# Designing a minibinder for an Acuticoccus response regulator

The target is a response regulator from the bacterium Acuticoccus, or possibly one domain of it. The binding site spans helices near the two ends of its sequence, along with neighboring loops and a bit of strand.

Target sequence: MTERSALMLLVEDNPADAILMEEAISGSGIQLVVVEGGVDACAYVNGQRPFEGAQRPDLIVLDLNLPDMNGKDVLATMKSSIGTRTIPVVVFSSSRASADVDETYELGANSYMQKPLELGAYREVIDSLERFWFSAVRLPRSTQMGIA

Starting binder, 91 residues long: MKELVFEREKGDILVKGFKESDDTLLLHLRVLGKEAKVTVKNGKIISSDIEKLPIKSLSKEDRAWFMMAAMMALGKNISREDARELAKYFR

This is the structural model for those sequences.
Amino acid sequence: MTERSALMLLVEDNPADAILMEEAISGSGIQLVVVEGGVDACAYVNGQRPFEGAQRPDLIVLDLNLPDMNGKDVLATMKSSIGTRTIPVVVFSSSRASADVDETYELGANSYMQKPLELGAYREVIDSLERFWFSAVRLPRSTQMGIA
Amino acid sequence: MKELVFEREKGDILVKGFKESDDTLLLHLRVLGKEAKVTVKNGKIISSDIEKLPIKSLSKEDRAWFMMAAMMALGKNISREDARELAKYFR
Repeated sequence: MTERSALMLLVEDNPADAILMEEAISGSGIQLVVVEGGVDACAYVNGQRPFEGAQRPDLIVLDLNLPDMNGKDVLATMKSSIGTRTIPVVVFSSSRASADVDETYELGANSYMQKPLELGAYREVIDSLERFWFSAVRLPRSTQMGIA
Repeated sequence: MKELVFEREKGDILVKGFKESDDTLLLHLRVLGKEAKVTVKNGKIISSDIEKLPIKSLSKEDRAWFMMAAMMALGKNISREDARELAKYFR
């Protein structure tokens, strides 16, 4: 294959929310990989079993409410490694706690998007995420910057 | 008994979710006067007559709203694979 589709890694254990994201980006040309926990998310970005050779994500969408790890620890891990810290991380979470928002930005999240309670707002947030990160934004690649 | 845990409506669309137990959820759906129920137990759809609903008579916008309401009502109570199969009825 000579072309590479943009890839979103969605870290989300809620099956309905994963399907909502899948439907929202359907037809956009974006590949979606869903992992249901933080252990698998970390393994994926580090190319560890069972994700050897997996395509590097262009964007990570991370739910803080995970069954196996604190989502903030996942975020901190991704942002502490030179091999993964340049991958943008969007936190997409139902948490309304201002401490969660503040702490995730301190840990290096690129944005915090709340899962809205109102249905129309939910669609708008997902559409905005797709449009902003995959249409408007230049995403980093593994290409090295040659300038100091 | 069952507990109403989700309710949204828009025009001629109604979505209700009832939690019957920790592992069982009932969707009660209405579209243009027609009703259907979807029962999910242990993450699987065990009963559904959603095909009775005239979903294709809805506008594209209303179908999208309806799918989102149904998915939000289901939440973690449905497996991803069964949610994907259900989503096909809204296309």

Every structure and binding effect described here is a computed prediction; none has been measured.

In the starting design, the binder's first helix lays Trp65, Met68, Met71 and Met72 across a hydrophobic patch that includes target Ile19, Leu20, Leu119 and Tyr122. Around it, binder Lys76, Arg80, Arg84 and Arg91 form salt bridges with target Asp13, Glu36, Glu22 and Glu23, respectively. Each variant below mutates the working design, meaning the best binder so far.

## The acidic rim and the first helix

Would Trp65 to Met, Lys76 to His and Arg91 to Lys together be expected to raise or lower binding? Lower it sharply, most likely. Originally, binder Trp65 rests on target Leu119, while the loop residues Lys76 and Arg91 pair with target acids. The variant has no reliable docked position, and no single mutation can take the blame.

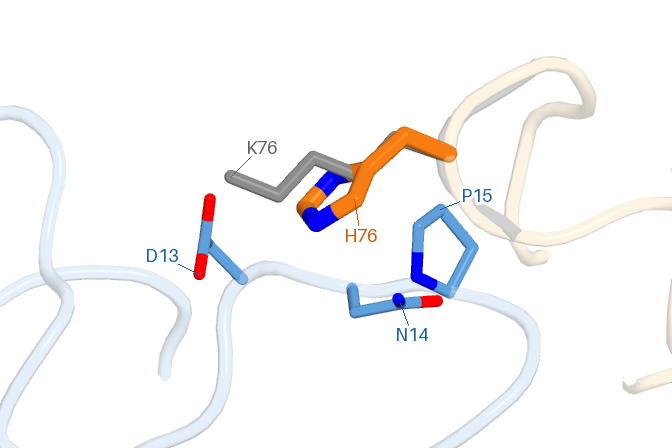
Lys76 to His near target Asp13, Asn14 and Pro15, with the old side chain gray, the new one orange and target residues blue. These views use one predicted model apiece and draw its polar contacts as dashes; the discussion ignores those that don't recur across predictions.

Would you expect Arg80 to Gln to help this binder engage the target? No, it should hinder engagement badly. From the binder's second helix, the arginine lies across target Ile19 and Val34 and pairs with Glu36. With the shorter, neutral glutamine, the binder's placement becomes uncertain, perhaps for want of that salt bridge.

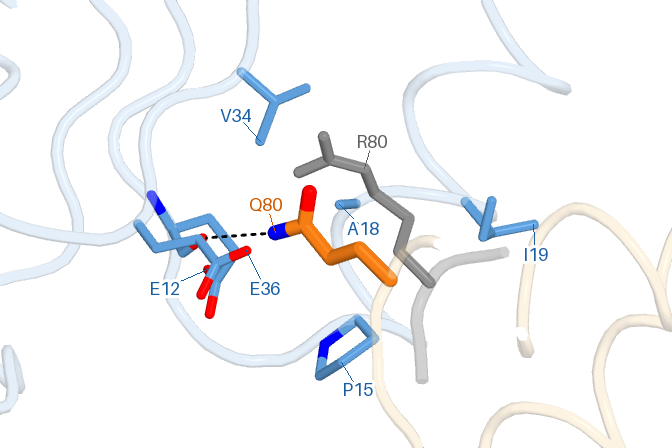
Arg80 to Gln beside target Ile19, Val34 and Glu36.

Is the Glu61 to Trp variant expected to keep, gain or lose binding? It is likely to lose a great deal. Glu61, in the binder's first helix, only grazes target Arg123, yet the tryptophan variant cannot be placed with confidence. So slight a contact does not explain the loss.

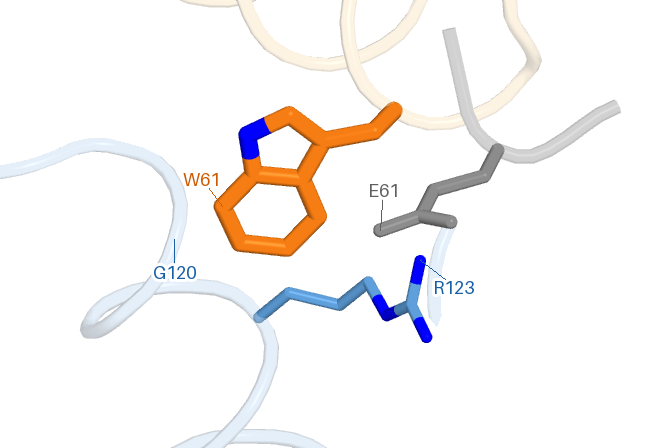
Glu61 to Trp near target Gly120 and Arg123.

What's the binding verdict on Met72 to Arg? Favorable: stronger predicted binding. The methionine, also in the first helix, touches target Leu119. Arginine keeps that contact, reaches target Tyr122 and forms a salt bridge with target Asp17. Its hydrocarbon stem probably stands in for methionine while its charged tip finds the acid. Arg72 joins the working design.

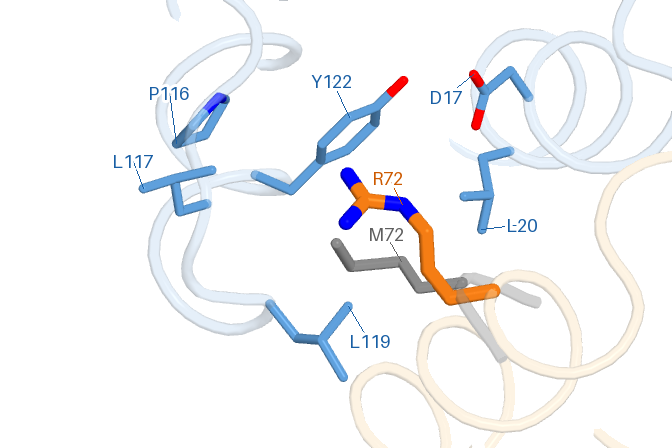
Met72 to Arg among target Asp17, Leu119 and Tyr122.

Does Met71 to Phe reduce the binder's predicted affinity? No, it seems steady. The ring keeps methionine's contacts with target Ala16 and Leu20 and adds Ile19, while binder Arg72 gains a hydrogen bond to the backbone of target Pro116. These additions bring no clear benefit, so Met71 stays.

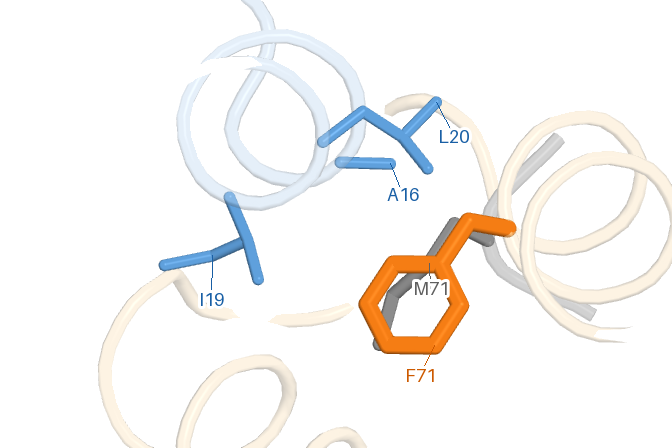
Met71 to Phe against target Ala16, Ile19 and Leu20.

Is the Met67 to Lys variant expected to bind worse? Yes, the prediction is worse. This first-helix position trades packing against target Glu23 for a salt bridge to it, and binder Lys76 loses touch with target Pro15. The new charge pair may not repay the lost packing.

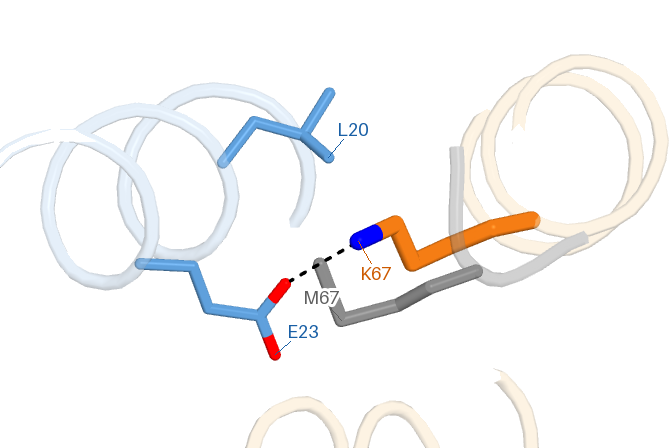
Met67 to Lys beside target Leu20 and Glu23.

## The second helix and the first strand

Relative to the working design, would Arg80 to Val be expected to raise or lower binding? Lower it, most likely. Valine touches target Pro15 in place of Ile19, Val34 and Glu36. A short, uncharged side chain apparently cannot span this stretch of the target, and it has no way to form the salt bridge.

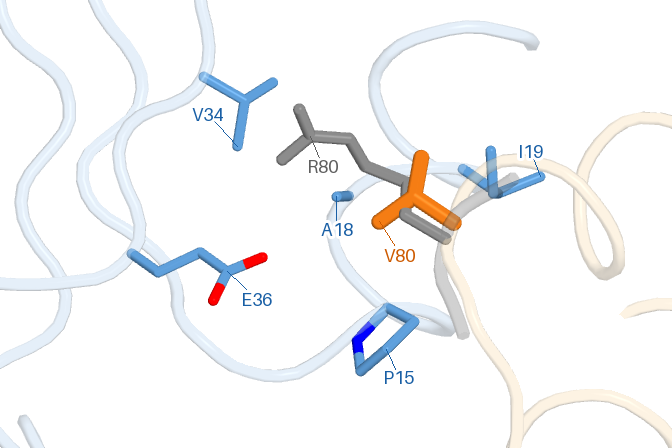
Arg80 to Val near target Pro15, Ile19, Val34 and Glu36.

Would you expect Arg84 to Gln to help engagement? No, it should hinder it. This second-helix position still leans on target Ile19, but its salt bridge with target Glu22 becomes a hydrogen bond. Binder Arg80 switches to that acid, abandoning target Ile19 and Glu36, which suggests that Arg84 helps keep its neighbor in place.

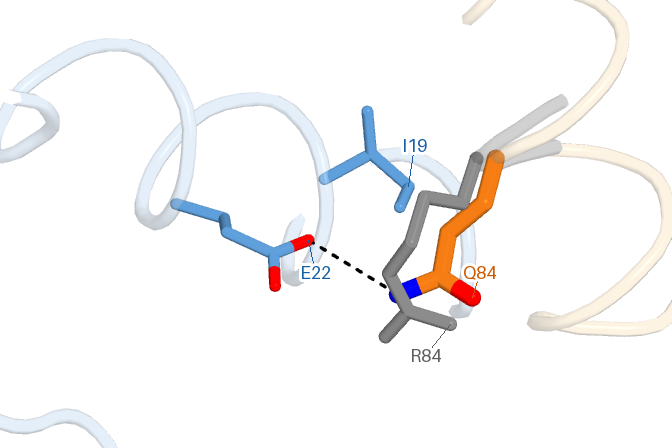
Arg84 to Gln beside target Ile19 and Glu22.

Is a variant with Phe6 to Met, Ala83 to His and Arg91 to Tyr expected to keep, gain or lose binding? A large loss is likely. Beforehand, binder Phe6 has no stable target contact, Ala83 brushes target Ile19, and binder Arg91 pairs with target Glu23. Afterward, no dependable binding arrangement emerges. Crowding or the lost charge could contribute, but the effects cannot be separated.

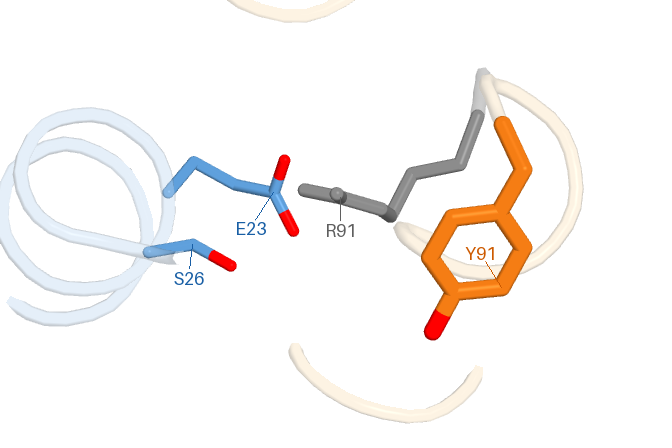
Arg91 to Tyr near target Glu23 and Ser26, with the variant overlaid on the earlier design's pose.

How does binding fare with Arg8 to Glu, Ala70 to Val and Glu85 to Lys together? It is predicted to strengthen. On the binder's first strand, Glu8 settles against target Leu119, which arginine only skimmed. Binder positions 70 and 85, both helical, make no lasting target contact before or after. The contacts do not establish which mutation helps, and all three enter the working design.

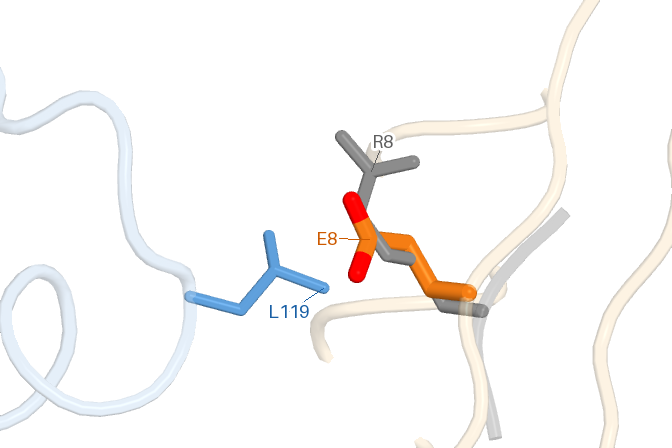
Arg8 to Glu beside target Leu119.

## Around the edges of the hydrophobic patch

Does combining Met68 to Leu, Lys76 to Leu and Arg80 to Tyr reduce predicted affinity? Yes, it seems to drop steeply. Binder Leu68 keeps target Leu20 and Leu119 but lets go of Tyr122 and Arg123. Binder Leu76 retains only target Asn14, and binder Tyr80 hydrogen-bonds to target Glu22. The salt bridges to target Asp13 and Glu36 both disappear, a plausible cost, though the mutations are not separated here.

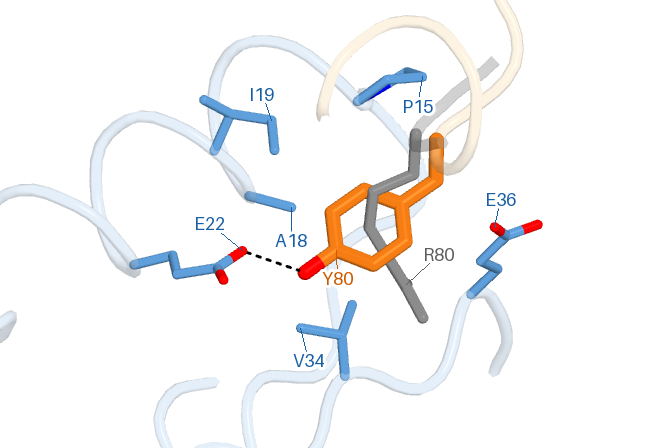
Arg80 to Tyr in the combined variant, near target Ala18, Ile19, Glu22, Val34 and Glu36.

Is a variant with only Arg80 to Tyr expected to bind worse? Yes, it is predicted to be far worse. Tyrosine covers target Ala18, Ile19 and Val34 and hydrogen-bonds to Glu22, but the bridge to target Glu36 is gone. Binder Met71, Lys76 and Ala87 also lose contact with target Leu20, Pro15 and Glu23, respectively, hinting that the wider interface shifts.

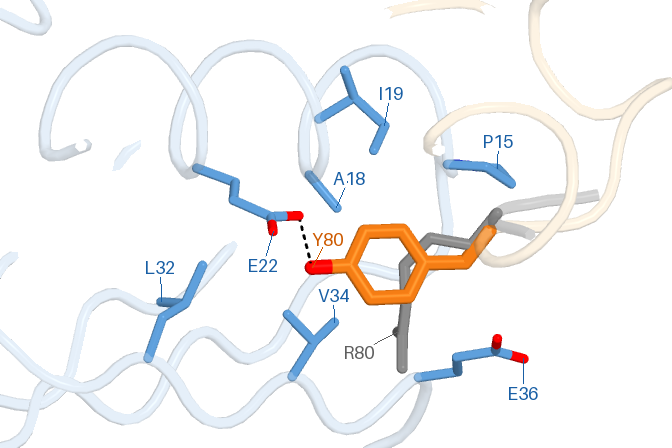
Arg80 to Tyr alone, near target Ala18, Ile19, Glu22, Val34 and Glu36.

Would Phe6 to Leu be expected to raise or lower binding? Neither; it would likely leave binding about unchanged. The first-strand phenylalanine scarcely reaches target Leu119, and leucine makes no consistent contact, so there seems little to lose. The working design keeps Phe6.

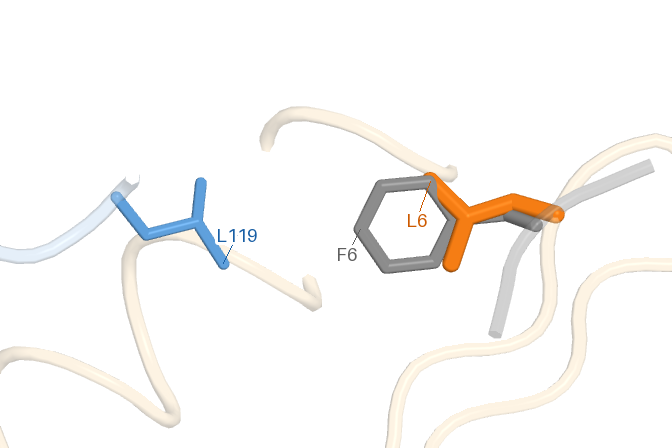
Phe6 to Leu near target Leu119.

Would you expect Arg80 to Lys to help the binder engage? No, it should hinder engagement severely. Lysine holds on to target Ile19 but misses Val34 and Glu36. Elsewhere, binder Ala64 meets target Arg123 and binder Glu8 leaves target Leu119. Positive charge alone appears insufficient; arginine's longer reach and broad, flat tip probably matter too.

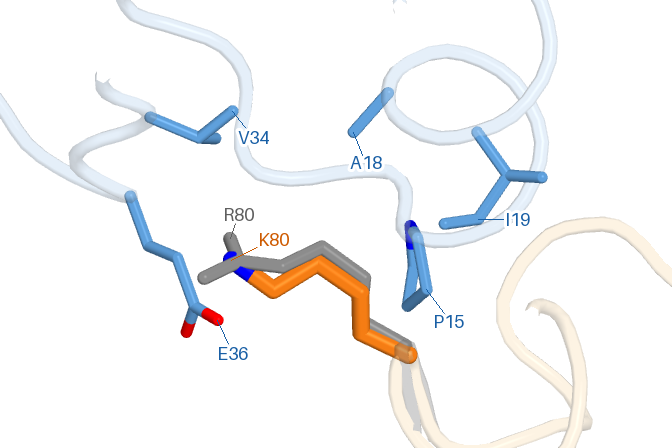
Arg80 to Lys beside target Ile19, Val34 and Glu36.

Is the Lys76 to Ala variant predicted to keep, gain or lose binding? It is likely to lose heavily. Lysine extends from a binder loop along target Asn14 and Pro15 to pair with Asp13. Alanine forfeits the salt bridge and most of the packing, suggesting that this position needs length and charge.

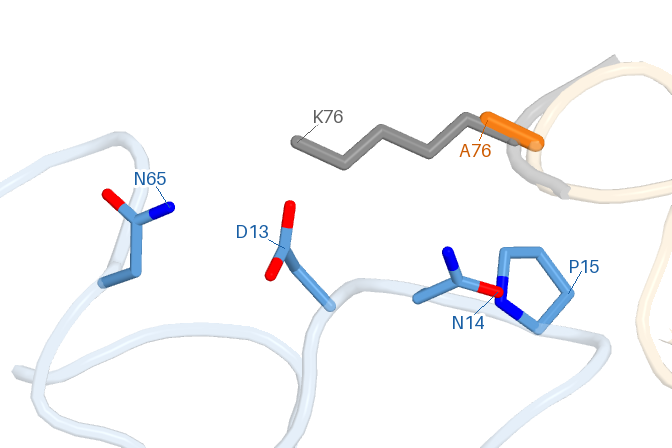
Lys76 to Ala near target Asp13, Asn14 and Pro15.

## The face of the first helix

What's the predicted binding verdict on Met68 to Val? Favorable: binding is expected to be stronger. Valine keeps target Leu20, Leu119 and Tyr122 while releasing Arg123, and binder Arg84 adds packing against target Glu22. A compact, less flexible side chain may fit this patch more easily, though the contacts alone do not show why. Val68 joins the working design.

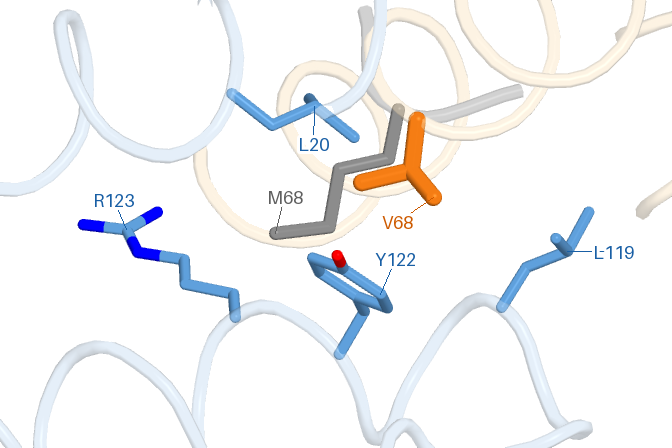
Met68 to Val among target Leu20, Leu119, Tyr122 and Arg123.

Does Ala64 to Glu reduce predicted affinity? Yes, it seems to decrease. Alanine lightly brushes target Arg123, but glutamate lies against target Leu119 rather than pairing with that arginine. Binder Glu8, Val68 and Arg84 lose packing with target Leu119, Tyr122 and Glu22, respectively. The larger, charged side chain may crowd the hydrophobic patch.

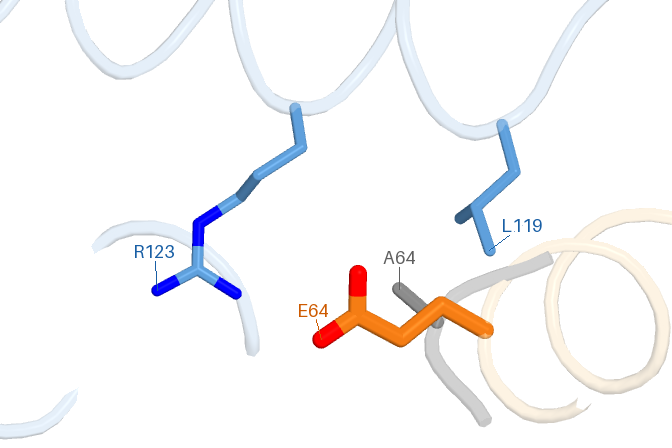
Ala64 to Glu near target Leu119 and Arg123.

Is Met67 to Lys expected to make the current working design bind worse? Yes, the prediction is again worse. Methionine now contacts target Leu20 and Glu23, whereas lysine hardly reaches the latter, and binder Arg84 loses its packing on target Glu22. Both lysine variants suggest that nonpolar packing is worth more here than a complementary charge.

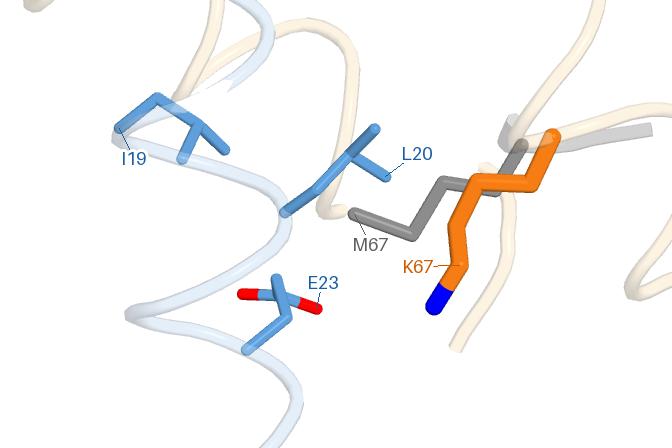
Met67 to Lys near target Ile19, Leu20 and Glu23.

With Val68 in the binder, would Met71 to Phe be expected to raise or lower binding? Neither, most likely. Both side chains cover target Ala16, Ile19 and Leu20, so the surface seems to accept either, although binder Arg84 gives up its packing on target Glu22. Met71 remains.

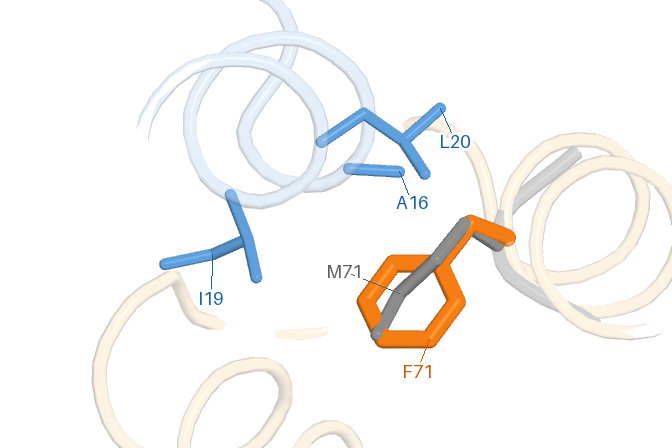
Met71 to Phe beside target Ala16, Ile19 and Leu20.

## The whole interface

The best design carries Arg8 to Glu, Met68 to Val, Ala70 to Val, Met72 to Arg and Glu85 to Lys. It is predicted to bind far better than the start, with a confidently modelled interface.

Final sequence: MKELVFEEEKGDILVKGFKESDDTLLLHLRVLGKEAKVTVKNGKIISSDIEKLPIKSLSKEDRAWFMVAVMRALGKNISREDARKLAKYFR

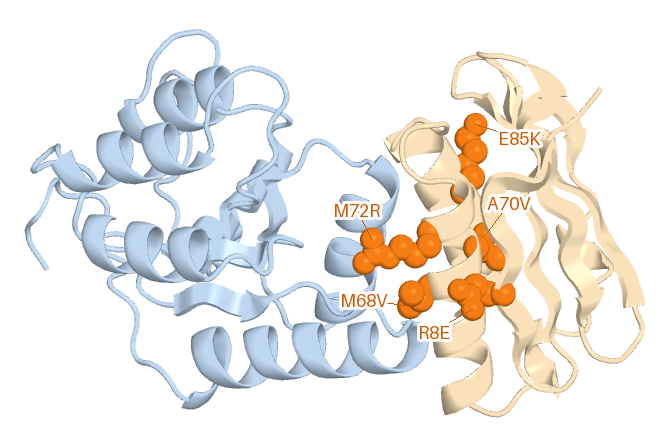
The final complex, with the target pale blue, the binder pale orange and side chains that differ from the start as orange spheres.

The predictions favor a nonpolar helix face over target Ala16, Ile19, Leu20, Leu119 and Tyr122. On the binder, that face has tryptophan at 65, methionine at 67, compact valine at 68 and either methionine or phenylalanine at 71. Beside them, arginine at 72 both covers the patch and pairs with target Asp17.

Around that center, they favor long, basic side chains: binder Lys76, Arg80, Arg84 and Arg91 for target Asp13, Glu36, Glu22 and Glu23. The evidence is strongest for binder Arg80, where glutamine, valine, tyrosine and even lysine fall short. It is less direct for binder Arg91, Glu8, Val70 and Lys85, whose positions change only alongside others.

The binder changes they disfavor are shortening or neutralizing those basic side chains, or placing tryptophan at 61, glutamate at 64 or lysine at 67. A nearby opposite charge is not enough reason to add a charged residue; the predictions favor a new salt bridge that leaves the existing packing intact.